# Editing a nanobody against ABHD11

The target is sn-1-specific diacylglycerol lipase ABHD11: MLYSKIEGEGKPLLILHGFLGMSDNWKTLANQYVSNGFEVHSIDLRNHGRSFHSEVFNYEIMVDDVLKYCQFKNLKNINLMGHSMGGKVAMLFAVLHPNITDKLIVADIGTKFYPQHHQQILAGLNAVDFSKNPSRSDVEGILSDYISDLGTRQFLLKNLYWETPEHLAFRFNLKVLTANIDEVGKALSDGFVYKKPAFFIRGGHSNYILDADFEGIKNHFPAATFDTIPNAGHWLHAENPALFLEQTLRFLNLVLST

The starting nanobody, numbered sequentially like the target: QVQLQESGGGLVQAGGSLRLSCAASGTLSRYYMMGWYRQAPGKQREWVAGITNSGIKNYADFVKGRFTISRDNAKNTVFLQMNSLKPEDTAVYYCNRKSLVASGGPEPWGKGTQVTVSS

Here is the predicted structure of the unmutated complex.
Amino acid sequence: MLYSKIEGEGKPLLILHGFLGMSDNWKTLANQYVSNGFEVHSIDLRNHGRSFHSEVFNYEIMVDDVLKYCQFKNLKNINLMGHSMGGKVAMLFAVLHPNITDKLIVADIGTKFYPQHHQQILAGLNAVDFSKNPSRSDVEGILSDYISDLGTRQFLLKNLYWETPEHLAFRFNLKVLTANIDEVGKALSDGFVYKKPAFFIRGGHSNYILDADFEGIKNHFPAATFDTIPNAGHWLHAENPALFLEQTLRFLNLVLST
Amino acid sequence: QVQLQESGGGLVQAGGSLRLSCAASGTLSRYYMMGWYRQAPGKQREWVAGITNSGIKNYADFVKGRFTISRDNAKNTVFLQMNSLKPEDTAVYYCNRKSLVASGGPEPWGKGTQVTVSS
Repeated sequence: MLYSKIEGEGKPLLILHGFLGMSDNWKTLANQYVSNGFEVHSIDLRNHGRSFHSEVFNYEIMVDDVLKYCQFKNLKNINLMGHSMGGKVAMLFAVLHPNITDKLIVADIGTKFYPQHHQQILAGLNAVDFSKNPSRSDVEGILSDYISDLGTRQFLLKNLYWETPEHLAFRFNLKVLTANIDEVGKALSDGFVYKKPAFFIRGGHSNYILDADFEGIKNHFPAATFDTIPNAGHWLHAENPALFLEQTLRFLNLVLST
Repeated sequence: QVQLQESGGGLVQAGGSLRLSCAASGTLSRYYMMGWYRQAPGKQREWVAGITNSGIKNYADFVKGRFTISRDNAKNTVFLQMNSLKPEDTAVYYCNRKSLVASGGPEPWGKGTQVTVSS
């Protein structure tokens, strides 16, 4: 069973984090969605955060994990939001389970293939030797040799925790995620269509969703609409949380007849 | 490696029905989702229908309401019931695993089974 933090009352809103993320990344925004009348489920995907570790890691099993979560919690009609890898999980969930998905929000990821580009991040993470009892500062120093972007380092360092009183570790399953990194960039297969409302939001400084990608996205999501946060990169929900909240709430509050 | 063999094709009049079968030589339940595909002459192969190992079904828009996919994991067989057939359904039909995401490598295809719908 996936770990989640559940807050508030109202229409369920499930939030799926990106690669090497966790539910804690969404804490501030989740509180804002709660204040706007949603029951927010901030989920940790398998091999991430406080969820279980498994040797099996692919999009099919992650979609199945979310389905089992919904069944266990008796959730029959949800709003679903995902960032990056979690956005691809959300897209695949919506196309496979349209009867339990109401609205879909996808943050800064499209339906296309993304060539592997996590090698430096994974090299940095694998360079950390926790048997030497590094401090948080020591870990950041090691990561800075591989990863120049401060925002990316700060995002990754949120995964540090005291595994014991004496030892830090990463919450994610680094070995399995490294071994299966080629899965993360895979495109949605042809023929899947989700016809209900879908909102794709991108960072204006990000290259994850280009204007040229809109047609391919609409082939899978014909009711897709798009918006841009003009002064944000890939971590758009953290870089401009106010505008992210405003744009996503405008979509979530749309009233539709079926 | 699981080998798949399609059967049940043939010539049928428009409005008629056919039931295709896909026999697997190995354990079918190891595949998360099985699918039927088709290829008309001069066209690209296209997905028709899929079924998960738990029985959740999905269909392409052009066949929804007319075709029904099913699976019998005990017999390692996947079926496609095709009703209300149209001339544009004329194609060679294939079964294979259906991945939710596109793989980077080639997937082996069987010989398929010819479906021909006369007007």

All structures and outcomes here are model predictions, and none has been tested experimentally.

## Round 1: Position 100

What does arginine in place of Leu100, in the binder's CDR3 loop, do?

Result: It is predicted to diminish binding sharply. Leucine rests against the target's Glu60, Val63, Leu96 and Phe192, while its backbone hydrogen-bonds to Glu60 and Ser189. With arginine, the binder cannot be placed reliably. This largely greasy site probably suits a charge poorly, despite the nearby glutamate. The starting sequence remains the working design.

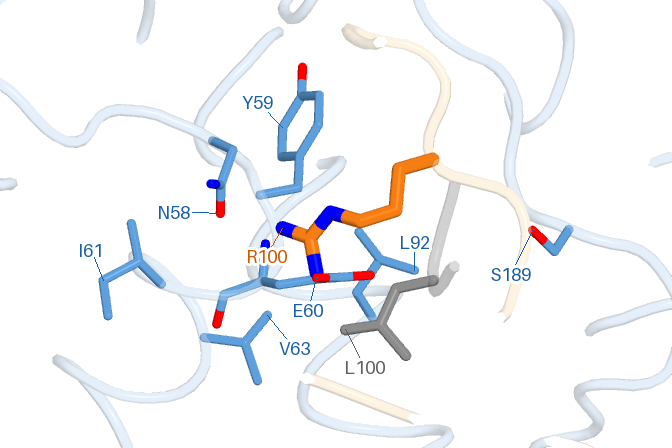
Arginine in place of Leu100, overlaid on the earlier pose near target Glu60, Val63 and Leu92, with the old side chain gray, the new orange and target residues blue. Here and below, any dashes link polar atoms that lie close in one sampled model; the discussion ignores those that don't recur across predictions.

## Round 2: Position 100

How about tyrosine in place of Leu100?

Result: The variant is inferior by the score. Its placement is uncertain, so contacts cannot explain why, though the rigid ring may fit less readily than leucine in this design. Leucine stays.

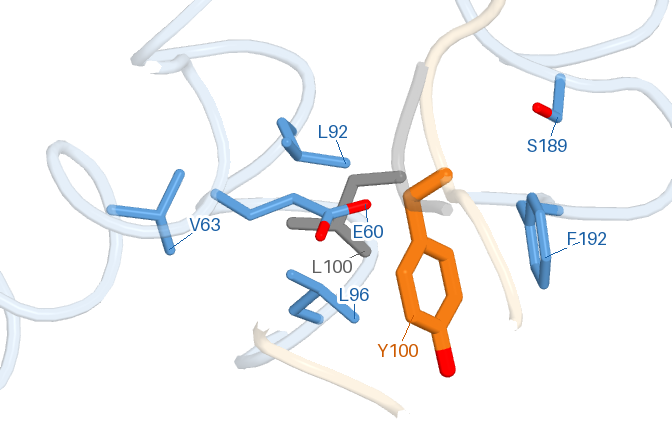
Tyrosine in place of Leu100, with target Glu60, Leu96 and Phe192.

## Round 3: Position 101

What happens with methionine in place of CDR3's Val101?

Result: This edit is predicted to boost binding. Valine touches the target's Tyr59, Lys186 and Ala187. Methionine keeps these and adds Lys88 and Leu92, probably thanks to its longer, flexible, nonpolar chain.

The pose also shifts. Binder Arg30 forms a salt bridge with target Asp64, and binder Tyr31 hydrogen-bonds to that same aspartate, while binder Ile56 and Lys98 give up some contacts. Met101 joins the working design.

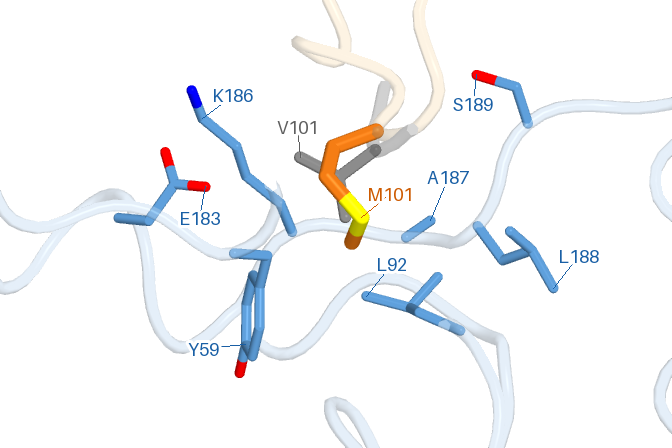
Methionine in place of Val101, with target Tyr59, Leu92, Lys186 and Ala187.

## Round 4: Position 102

Does threonine in place of CDR3's Ala102 matter?

Result: It is predicted to be harmless, with no clear gain. Both residues make a backbone-to-backbone hydrogen bond with target Ala187, which needs no particular side chain. Threonine trades a hydrogen bond to target Ser189 for simple contact. Alanine is retained.

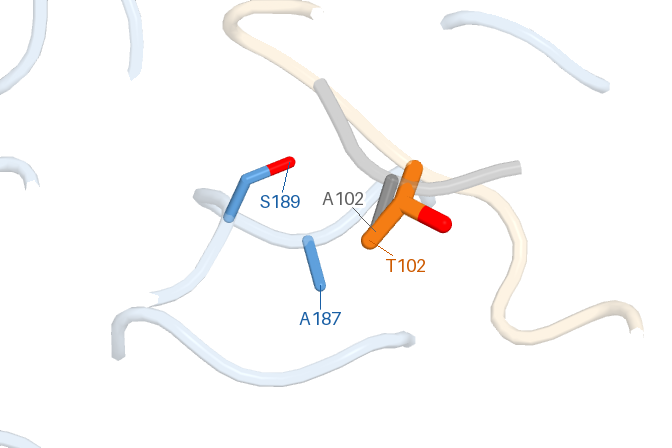
Threonine in place of Ala102, with target Ala187 and Ser189.

## Round 5: Positions 33, 100 and 102

What comes of isoleucine in place of CDR1's Met33, tyrosine in place of Leu100 and threonine in place of Ala102?

Result: The combination is superior by the score. Ile33 lies against the target's Gly191 and Phe192, as methionine did. Tyr100 keeps leucine's contacts with target Glu60, Leu92, Leu96 and Phe192, and Thr102 preserves the backbone bond to target Ala187. Elsewhere, binder Tyr37 gains a hydrogen bond to target Asp190, and binder Met101 reaches target Leu188.

No single edit can take the credit. Tyrosine was unfavorable in round 2, so its effect seems to depend on its neighbors. All three edits carry forward.

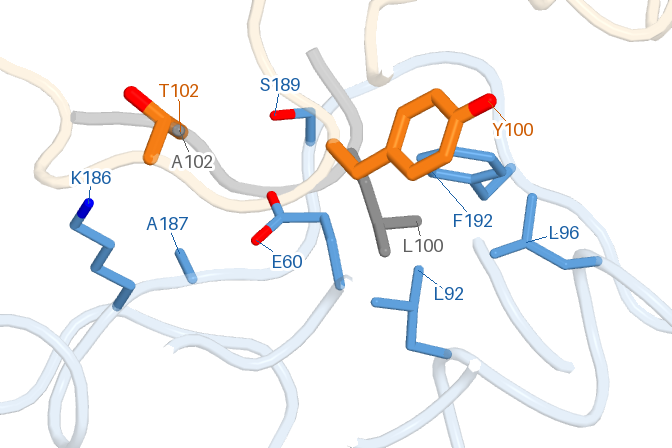
Tyrosine in place of Leu100 and threonine in place of Ala102, with target Leu96, Ala187, Ser189 and Phe192.

## Round 6: Position 52

What is the effect of serine in place of Thr52, in CDR2?

Result: Binding is predicted to be severely impaired. Threonine touches target Phe192, whereas serine has no lasting partner. The binder also loses Tyr37's hydrogen bond and Lys98's salt bridge to target Asp190. Serine lacks only a methyl group, which suggests that this small nonpolar contact helps seat the binder. Threonine stays.

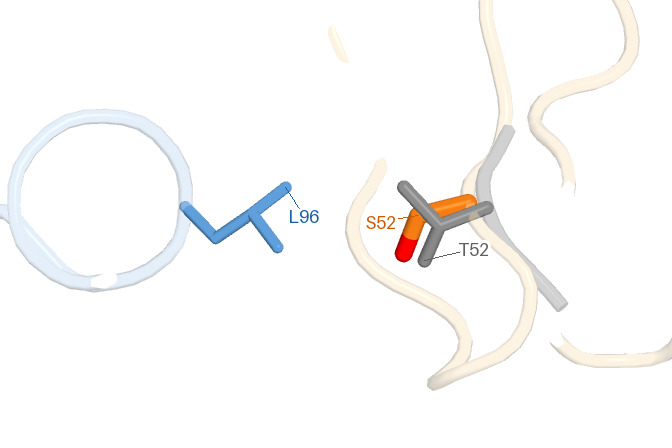
Serine in place of Thr52 near target Leu96, with the old binder overlaid on the new pose.

## Round 7: Positions 58, 98 and 100

How does the binder fare with methionine in place of CDR2's Asn58, serine in place of CDR3's Lys98 and asparagine in place of Tyr100?

Result: It is far inferior by the score. Previously, Asn58 hydrogen-bonded to the backbone of target Gly191, Lys98 paired with target Asp190, and Tyr100 covered a hydrophobic patch. The new side chains seem ill suited to those roles, but without a dependable pose the blame cannot be divided. None is kept.

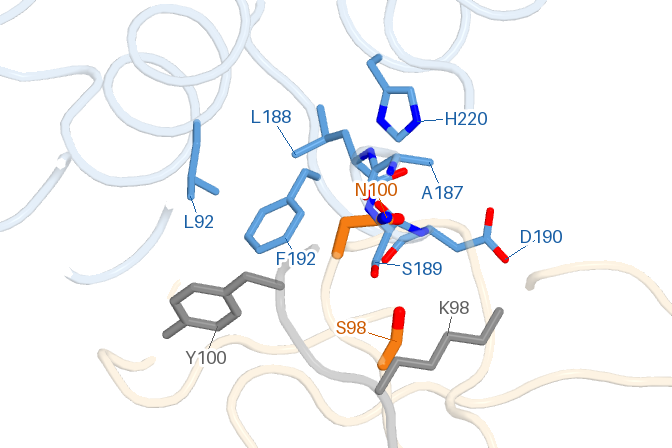
Asparagine in place of Tyr100 and serine in place of Lys98, overlaid on the earlier pose near target Leu92, Asp190 and Phe192.

## Round 8: Positions 54, 56 and 98

What about asparagine in place of Ser54 and valine in place of Ile56, both in CDR2, with arginine in place of Lys98?

Result: Together they are predicted to improve binding. Ser54 had no stable contact, but the longer Asn54 hydrogen-bonds to the backbone of target Leu96. Val56 retains the contact with Leu96 and adds target Pro98. Arg98 still touches target Ser189 but lacks lysine's salt bridge to Asp190, and binder Tyr37 and Asn58 lose hydrogen bonds.

A closer CDR2 fit may outweigh these losses, although no edit is isolated. All three enter the working design.

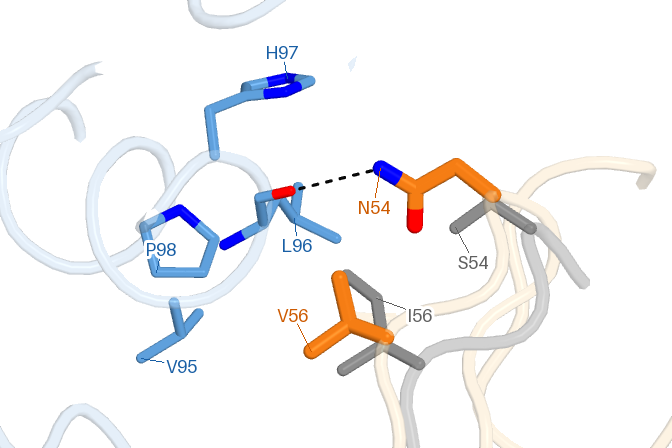
Valine in place of Ile56 and asparagine in place of Ser54, with target Leu96, His97 and Pro98.

## Round 9: Positions 33, 98 and 99

What follows from arginine in place of Ile33, tryptophan in place of Arg98 and aspartate in place of CDR3's Ser99?

Result: The set is predicted to be very harmful. No trustworthy pose emerges. The old residues met the target's Ser189, Gly191 and Phe192, and new charges and a bulky ring may be hard to accommodate along that loop. The working design is unchanged.

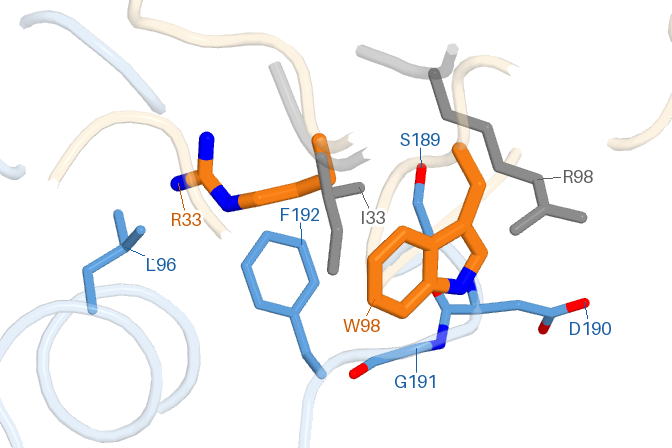
Arginine in place of Ile33 and tryptophan in place of Arg98, overlaid on the earlier pose near target Ser189, Gly191 and Phe192.

## Round 10: Positions 54, 58 and 102

What do lysine in place of Asn54, glycine in place of Asn58 and leucine in place of Thr102 do?

Result: They are predicted to diminish binding greatly. Lys54 loses the hydrogen bond to target Leu96, and binder Thr52 and Val56 also leave that leucine. Gly58 only grazes target Gly191, where asparagine leaned on Val193. Leu102 keeps the backbone bond to target Ala187.

Binder Arg98 gains a salt bridge to target Asp190, apparently too little to offset the loosened CDR2. The edits are dropped.

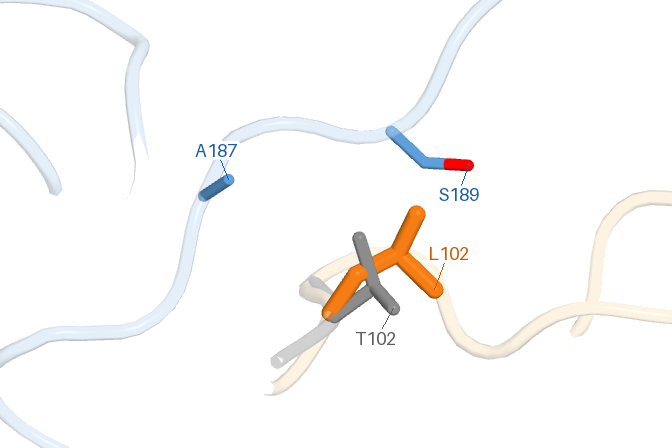
Leucine in place of Thr102, with target Ala187 and Ser189.

## Round 11: Positions 54, 98 and 100

How do tyrosine in place of Asn54, leucine in place of Arg98 and tryptophan in place of Tyr100 perform?

Result: By the score, this variant is much inferior. Its position on the target is unresolved. Tyrosine may forfeit the hydrogen bond to target Leu96, and tryptophan may crowd the patch around target Leu92 and Phe192, but both ideas are conjecture. Nothing carries forward.

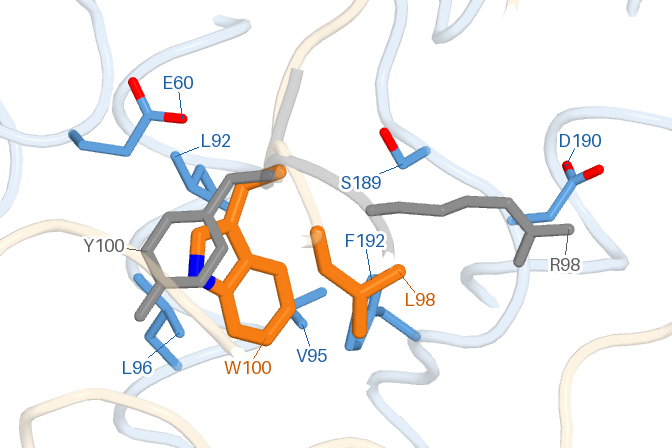
Tryptophan in place of Tyr100 and leucine in place of Arg98, with target Leu92, Leu96, Ser189 and Phe192.

## Round 12: Position 33

What does asparagine in place of Ile33 do on its own?

Result: It is predicted to impair binding badly. Isoleucine sits against the target's Gly191 and Phe192, and with asparagine the model finds no convincing arrangement. A polar amide is probably a poor partner for the phenyl ring. Isoleucine remains.

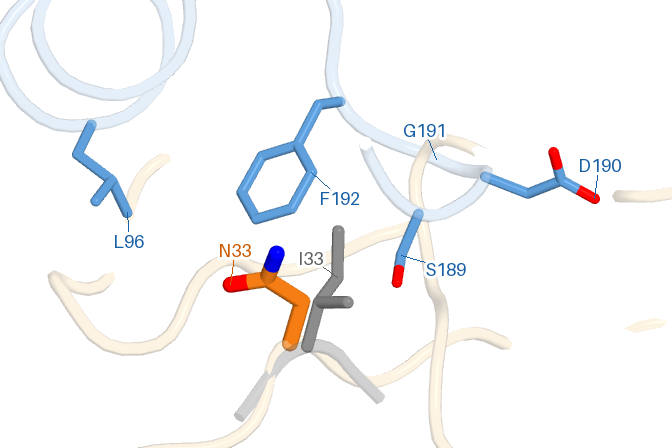
Asparagine in place of Ile33, overlaid on the earlier pose near target Gly191 and Phe192.

## Round 13: Positions 31, 101 and 102

What happens with phenylalanine in place of CDR1's Tyr31, valine in place of Met101 and alanine in place of Thr102?

Result: A large drop in binding is predicted. Lacking a hydroxyl, Phe31 still touches target Asp64 but cannot hydrogen-bond to it. Val101 falls short of target Leu92 and Leu188, while Ala102 keeps the backbone bond to target Ala187. Rounds 3 and 4 make position 101 a likelier cause than 102, and position 31 may contribute. The working design stands.

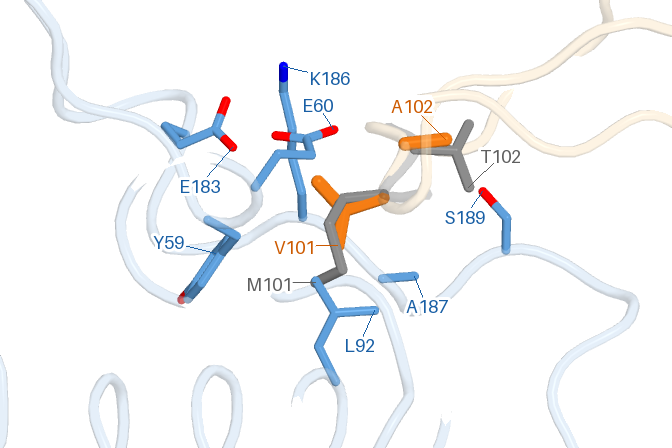
Valine in place of Met101 and alanine in place of Thr102, with target Tyr59, Leu92 and Ala187.

## Round 14: Positions 33, 98 and 100

What about methionine in place of Ile33, leucine in place of Arg98 and leucine in place of Tyr100?

Result: The trio is predicted to be strongly harmful. Met33 and Leu100 preserve their predecessors' contacts, and Leu100 even adds target Leu188. Leu98 merely brushes the target's Ser189, Asp190 and Phe192. These modest changes do not explain so large a decline. The edits are set aside.

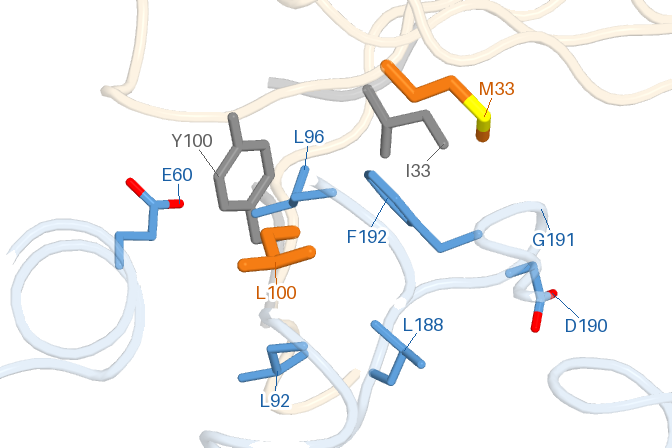
Leucine in place of Tyr100 and methionine in place of Ile33, with target Leu96, Leu188, Gly191 and Phe192.

## Round 15: Positions 33, 58 and 102

What comes of valine in place of Ile33, tryptophan in place of Asn58 and leucine in place of Thr102?

Result: This design proves far inferior by the score. The shorter Val33 loses target Gly191, while Trp58 spreads across Gly191, Phe192 and Val193. Leu102 holds the backbone bond to target Ala187, and binder Arg98 pairs with target Asp190.

However, binder Asn54 and Tyr100 give up hydrogen bonds to target Leu96 and Ser189, respectively. The added bulk may unsettle neighboring contacts. None of the edits is adopted.

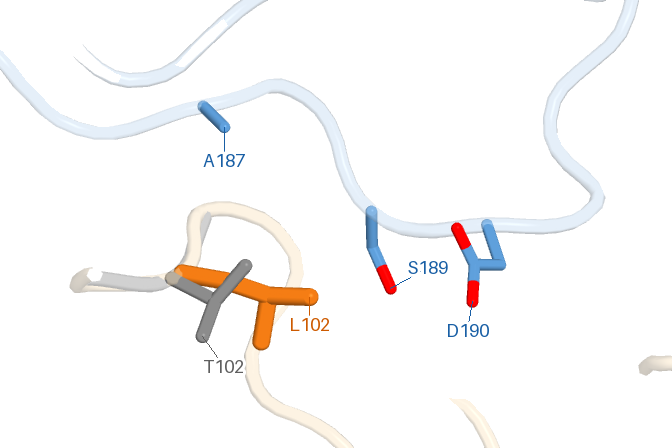
Leucine in place of Thr102, with target Ala187, Ser189 and Asp190.

## Round 16: Positions 58, 99 and 101

What is the effect of isoleucine in place of Asn58, tyrosine in place of Ser99 and glutamate in place of Met101?

Result: Predicted binding is greatly diminished. The binder adopts a different pose, with Ile58 against the target's Gln120 and Ala123. Tyr99 lacks serine's backbone bond to target Ser189, and Glu101 only skims target Thr152 and Trp235. A charge probably suits methionine's former, largely nonpolar site poorly, though the other edits may share responsibility. The working design stays as it is.

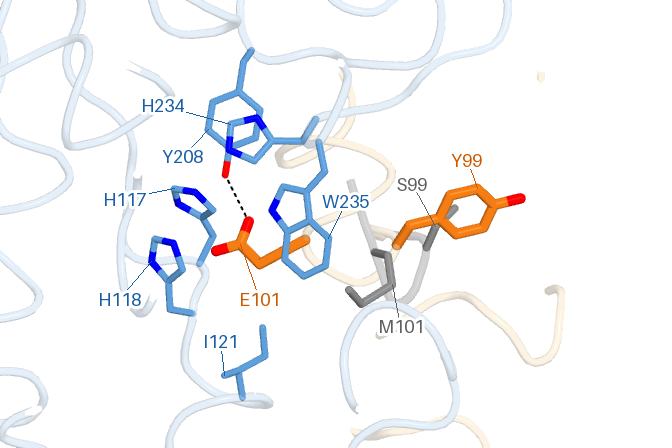
Glutamate in place of Met101 and tyrosine in place of Ser99 near target His117, His234 and Trp235, with the old binder overlaid on the new pose.

## What this target wants

The best design overall comes from round 8 and carries Ile33, Asn54, Val56, Arg98, Tyr100, Met101 and Thr102. It is far superior to the start by the score, and its interface is predicted with moderate confidence.

Its sequence is: QVQLQESGGGLVQAGGSLRLSCAASGTLSRYYIMGWYRQAPGKQREWVAGITNNGVKNYADFVKGRFTISRDNAKNTVFLQMNSLKPEDTAVYYCNRRSYMTSGGPEPWGKGTQVTVSS

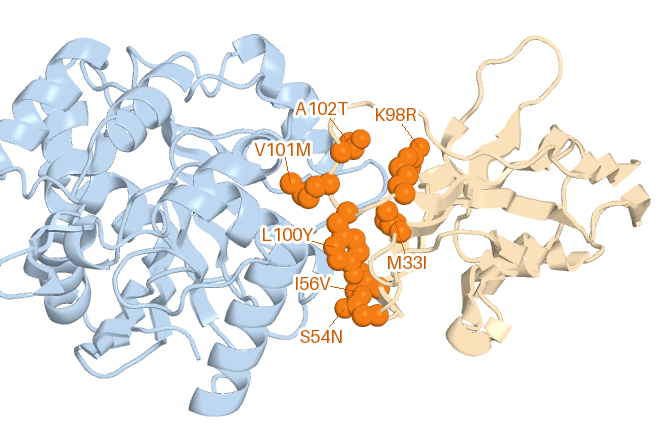
The final complex, with the target pale blue, the binder pale orange and side chains that differ from the start as orange spheres.

The predictions favor a CDR3 whose backbone, at positions 99, 100 and 102, hydrogen-bonds to the target's Ala187 and Ser189. Position 101 does best with a long nonpolar side chain reaching target Tyr59, Leu92 and Leu188. Position 100 suits leucine or tyrosine, depending on context, against target Leu92, Leu96 and Phe192. Position 102 tolerates alanine or threonine.

Target Phe192 also favors a hydrophobic residue at binder position 33 and threonine's methyl at 52. Binder Tyr31's hydrogen bond to target Asp64, Asn54's to the backbone of target Leu96, and Val56's contact with target Pro98 look useful, though none was tested alone.

The predictions argue against arginine at 100, a polar residue at 33 and trimming Thr52. More tentatively, they disfavor a charge at 101 and tryptophan at 58, 98 or 100. A salt bridge to target Asp190 appears dispensable and a poor trade for the fit around target Leu96 and Phe192.